Scientist: An arginine on one of the target's helices meets both a helix and a loop of our starting minibinder. The target is an unannotated protein from Actinomycetota.

Target sequence: MEAHRCQATTPSDLGTVLVALDATIEILGTEGRRVISAGELYSGPGESVVRPDEVLCAIRIPAAARLRVAEFRKLALWSGDFATASVTVSRLPESSPHHRVVLGALAPIPWRAIETEAALDRGDSTENVLSVFDDELSRHGHPLSGNAWKLDAAVGLLGKALSALPSD

Starting binder: SRLRQIPADADAEEIFRRIMELFEEVPEDEDLELGYVFSREKGRALLFLLNGLDPGIESEEEAYRLALEEADR

The predicted pose of the binder on its target:
Amino acid sequence: MEAHRCQATTPSDLGTVLVALDATIEILGTEGRRVISAGELYSGPGESVVRPDEVLCAIRIPAAARLRVAEFRKLALWSGDFATASVTVSRLPESSPHHRVVLGALAPIPWRAIETEAALDRGDSTENVLSVFDDELSRHGHPLSGNAWKLDAAVGLLGKALSALPSD
Amino acid sequence: SRLRQIPADADAEEIFRRIMELFEEVPEDEDLELGYVFSREKGRALLFLLNGLDPGIESEEEAYRLALEEADR
């Protein structure tokens, strides 16, 4: 049964949550052990993430993540389909929030909106944060490879997620 | 492996909730270790589960099955 057409390229929700929680990945190879952030595993095509002589050997989530609050929003076009777009937002307590904004489904890998995270961490208004996010998505269309309406949907999803995040 | 306690079809909200429950089993100041794998085959399967790579549907599907089997150990 062919249940994995184009949807088989959609990033797993596990990977998205791991990036949102600042998880680290331990990698073991013939040159020894190294540790990368989960975001580096998904962040880019420019570096080989895992070499032929390497294996993933551990996933760790930092102790601080137990303090995170998070909101999840997604859009699916078909009943029974994978999400067409998803946004995950998480933060630590407001004194040192370390926001994470992670897009799923719009690209083959989970994608962090770094500029948007910085705007949230500065305490920018929701209106400004959404404007920053929209600009950031427009400039990084290559890894997101979505069409314009999917990117607009992602901005709406972020707005909903931010309005639902608890206040301290 | 704690990874096996997260259903393969869980959405992000359920995954987050399960991780927070797993943290209850760990001392307050310690990281949560979800998985620990020592073989090339198991490590590669875990990579496919996390990475969601582009087509080769039978090989990606097989990698998902292998990762789920490893998580069940």

How do they fit together?

Colleague: Every structure and binding effect here is computed, not measured. That arginine, R66, hydrogen-bonds to the binder's loop backbone. The binder's first helix covers target L14, V17, L21 and F72, and its first strand pairs with target I59 and I61.

Scientist: The first round is F38->Y, on that strand, where binder F38 has no lasting target contact. Does it bind more tightly?

Colleague: Yes, it is predicted to, and it becomes the baseline. Y38 has no lasting contact either, but the pose shifts: binder Y64 hydrogen-bonds to target C57's backbone and binder Y36 meets target L14, while some other packing goes. The benefit seems indirect.

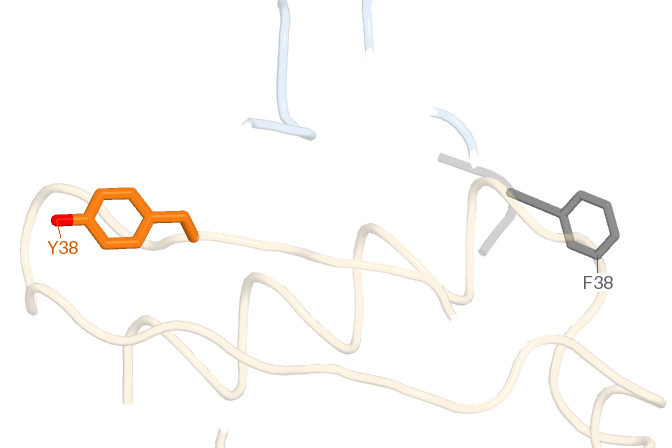
F38->Y, with the old binder overlaid on the new pose: old side chain gray, new orange, and no target residue (blue in the close-ups) near enough to draw. Dashes in these pictures mark polar contacts in a single prediction; the text goes by what most predictions agree on, which may be fewer bonds.

Scientist: Next, L32->F/E33->N on the same strand. Binder L32 pairs with and rests against target I61; binder E33 touches target A58 and salt-bridges target R60. Worth it?

Colleague: Not for binding; no change is expected. F32 keeps both contacts with I61 and N33 hydrogen-bonds to R60, so similar interactions may stand in for the old ones.

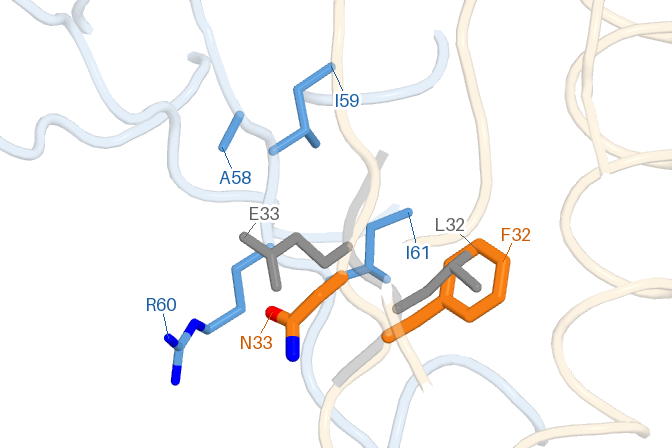
L32->F/E33->N beside target R60 and I61.

Scientist: Binder V26, in the loop, hydrogen-bonds through its backbone to target R66. Does V26->E improve affinity?

Colleague: No, predicted affinity is poorer. The pose shifts and E26 only grazes R66. An acid near arginine sounds attractive, but this one probably disturbs the loop shape that supports the backbone bond.

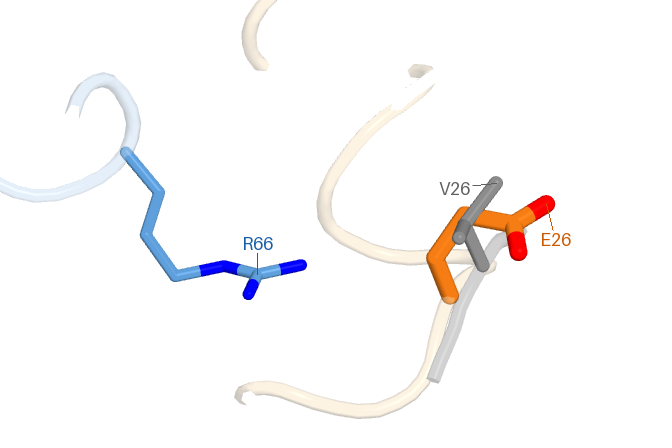
V26->E beside target R66.

Scientist: In the binder's helices, A12 touches target D13 and F72, with a backbone bond to D13, and Y64 bonds to target C57. Is A12->G/Y64->L tighter?

Colleague: No, modelled binding is weaker. The pose moves, G12 hardly reaches the target, and L64 has no stable contact. Losing alanine's methyl or tyrosine's hydroxyl could each matter; this round cannot separate them.

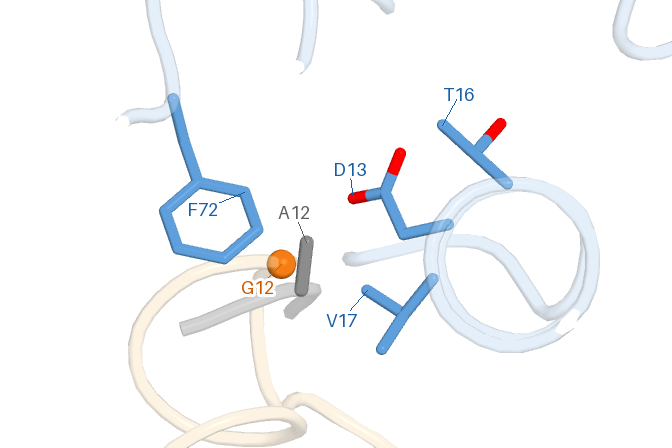
A12->G near target D13, V17 and F72.

Scientist: How about Y36->V/R40->F? Binder Y36, on the strand, touches target L14, and binder R40, in a loop, lies against the like-charged target R5.

Colleague: No change in binding is expected. V36 pairs with target C57's backbone and contacts C57 and I59, while F40 just brushes target M1. Gains and losses may cancel.

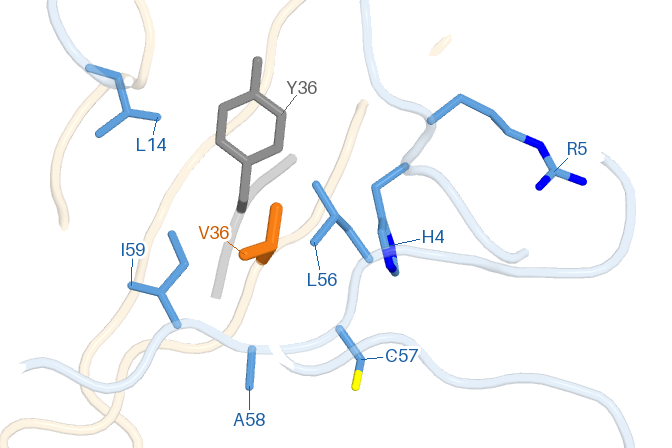
Y36->V among target L14, C57 and I59.

Scientist: Binder A8, in a loop, skims target P11 and L14. Does A8->E give better affinity?

Colleague: No, predicted affinity is about equal. E8 leans on P11, a peripheral contact that apparently adds little.

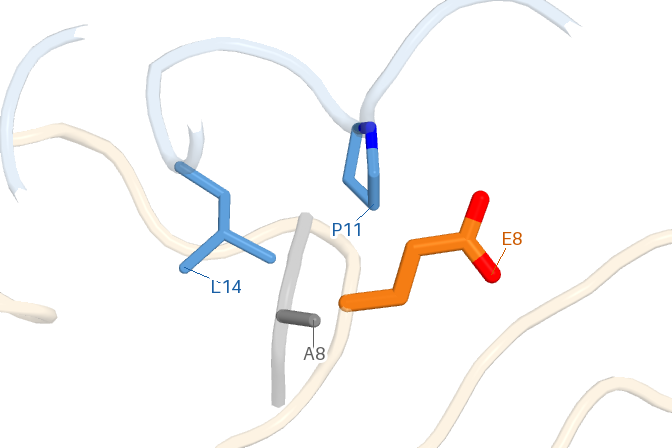
A8->E near target P11 and L14.

Scientist: Binder I15, on the first helix, sits against target L14 and V17. Does I15->E bind more tightly?

Colleague: No, computed binding is essentially unchanged. E15 keeps L14, and binder F16 picks up V17, perhaps compensating for the lost isoleucine.

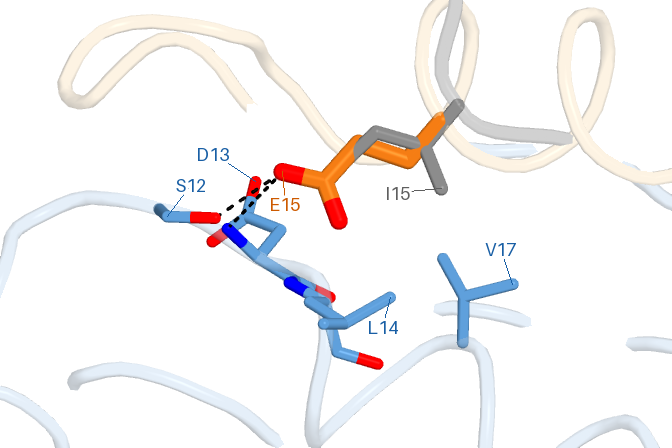
I15->E near target L14 and V17.

Scientist: Consider E13->R/L49->P. Binder E13, on the first helix, rests on target F72; binder L49, on the second strand, has no persistent contact. Worth it?

Colleague: Probably, yes. A gain in binding is predicted, and this becomes the baseline. R13 stays against F72, hydrogen-bonds to its backbone and salt-bridges target E71, though target R73's positive charge is close. P49 still has no persistent contact, while binder E30 gains a backbone bond to target R66. Arginine's reach and charge offer a plausible explanation, but neither substitution is tested alone.

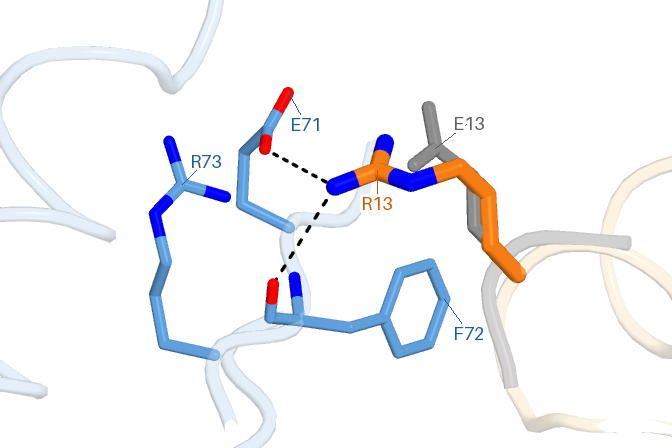
E13->R beside target E71, F72 and R73.

Scientist: On that baseline, binder I15 still touches target L14 and V17, and binder R40 touches target R5. Does I15->L/R40->P improve affinity?

Colleague: No, it is predicted to be about equal. L15 covers the same residues plus target D13, and P40 only grazes target H4. Neither position seems demanding.

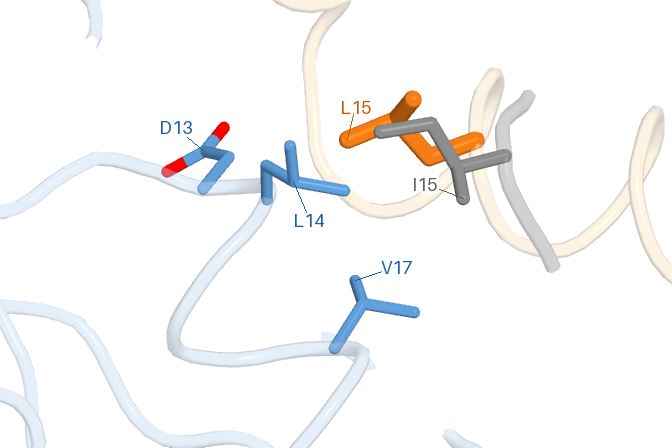
I15->L near target D13, L14 and V17.

Scientist: Binder G35, on the first strand, lightly touches target C57 and A58. Is G35->D tighter?

Colleague: No, predicted binding is far weaker. D35 scarcely meets A58, the pose shifts, and the binder loses both Y64's bond to target C57 and L47's contact with target L14. There is probably little room for a charged side chain beside the paired strands.

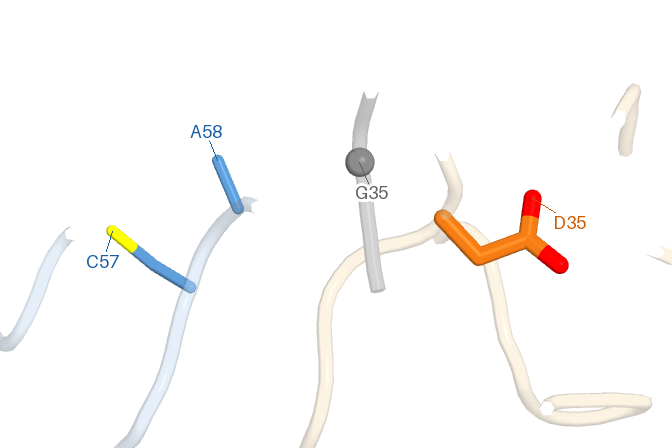
G35->D beside target C57 and A58.

Scientist: Binder E33 lies along target R60 and forms a salt bridge with it. Is E33->R worthwhile?

Colleague: Not for binding; no change is expected. The new arginine still lies along R60 and now bridges to target E26, though it nears target R33. With charged partners of both signs nearby, one bridge may simply replace another.

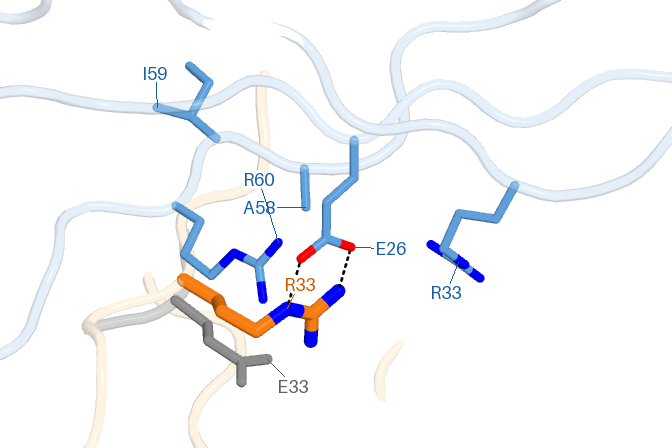
E33->R among target E26, R33 and R60.

Scientist: Back to binder L32, with its backbone pairing and side-chain contact to target I61. Does L32->H give better affinity?

Colleague: No, poorer affinity is predicted. H32 retains the pairing but loses the packing. Leucine and phenylalanine both cover I61, which suggests histidine is too polar here.

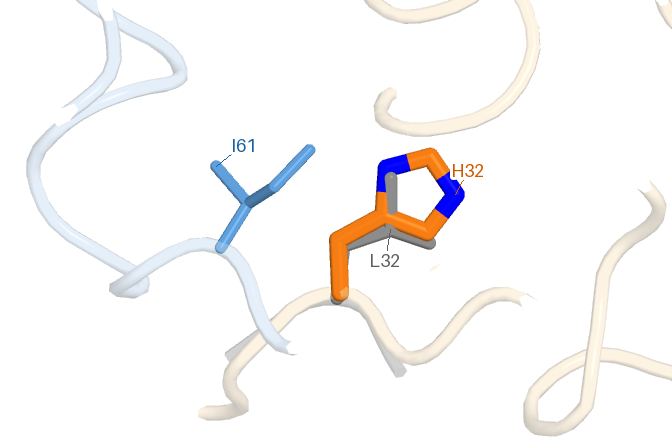
L32->H beside target I61.

Scientist: Now A12->H/L50->F. Binder A12 contacts target D13 and F72, and binder L50, in a loop, brushes target A58. Tighter?

Colleague: No, modelled binding is weaker. H12 keeps alanine's contacts and adds target K74, while F50 only skims target C57 and A58. The contacts don't explain the drop.

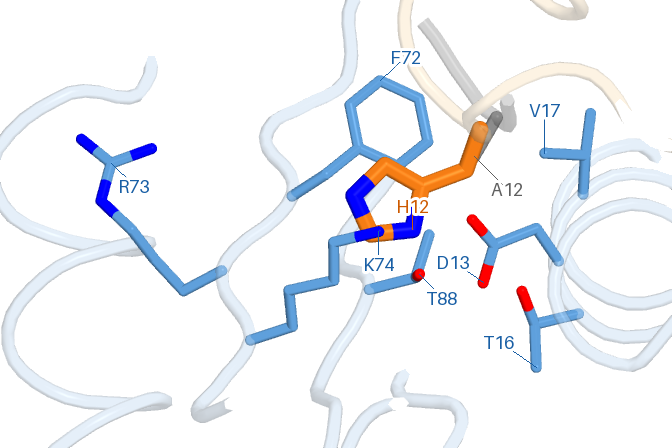
A12->H near target D13, F72 and K74.

Scientist: And A12->H alone, replacing the same alanine against target D13 and F72? Worth it?

Colleague: Not for binding; no change is expected. H12 again reaches K74, and binder D11 salt-bridges that lysine while nearing the like-charged target D13. Since histidine is tolerated, the previous drop probably comes from L50->F or the combination.

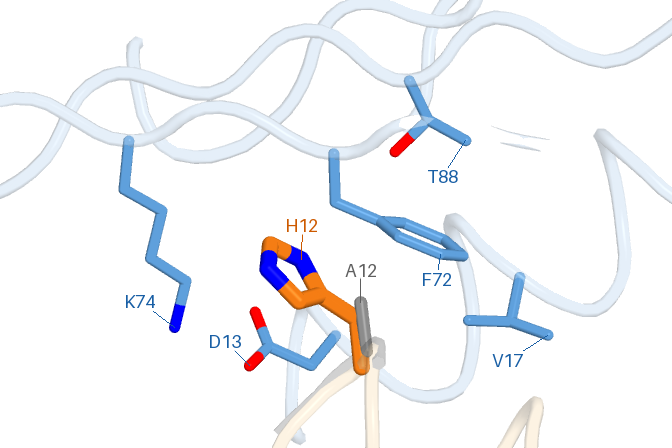
A12->H alone, near target D13, F72 and K74.

Scientist: Binder A8 now grazes target S12 and L14. Does A8->D improve affinity?

Colleague: No, predicted affinity is poorer. D8 has no lasting target contact. Glutamate is tolerated here on the earlier baseline, so charge alone is an unlikely cause, and the contacts leave the reason unclear.

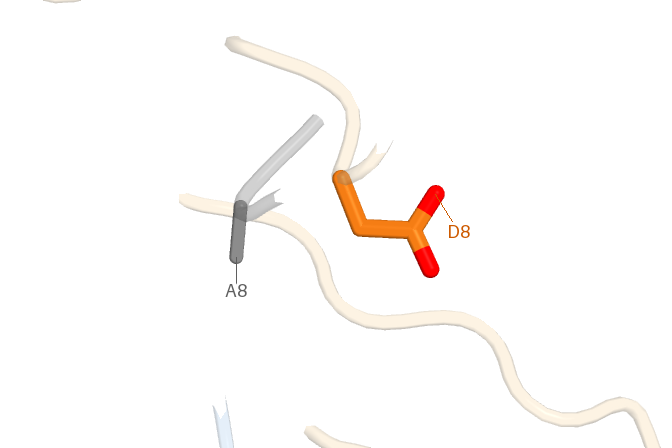
A8->D, with the old binder overlaid on the new pose and no target residue near enough to draw.

Scientist: Which design comes out best overall?

Colleague: The one carrying F38->Y/E13->R/L49->P. It is predicted to bind far better than the start, with a confidently modelled interface in which binder Y38 now touches target R5 and C6.

Final binder: SRLRQIPADADAREIFRRIMELFEEVPEDEDLELGYVYSREKGRALLFPLNGLDPGIESEEEAYRLALEEADR

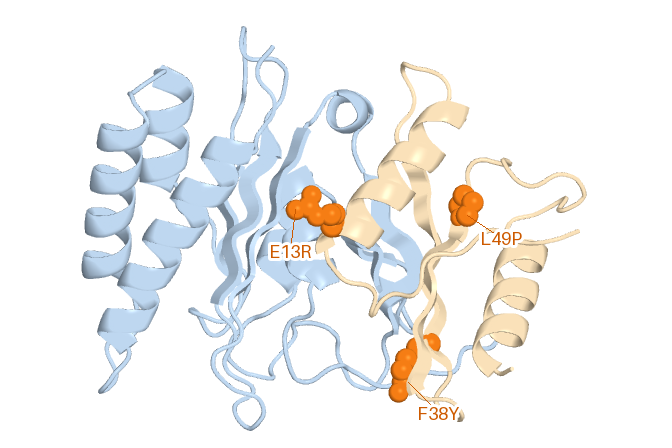
The final complex, target pale blue and binder pale orange, with side chains that differ from the start as orange spheres.

Scientist: So what does this target want from a binder?

Colleague: The predictions favor a hydrophobic helix face, with binder F16, I19 and F23 over target L21, I61 and F72, although those binder positions are never varied. They favor backbone pairing from binder positions 32, 34 and 36 to target I61, I59 and C57, with a nonpolar side chain at 32 and glycine at 35, and a loop presenting its backbone to target R66.

On the binder, they also favor tyrosine at 38, probably tyrosine at 64 to reach target C57, and arginine at 13 near target E71, judged only alongside proline at 49. Positions 15, 33 and 40 look permissive. They argue against aspartate at 35 above all, then glutamate at 26, histidine at 32, aspartate at 8, A12->G/Y64->L together, and probably phenylalanine at 50.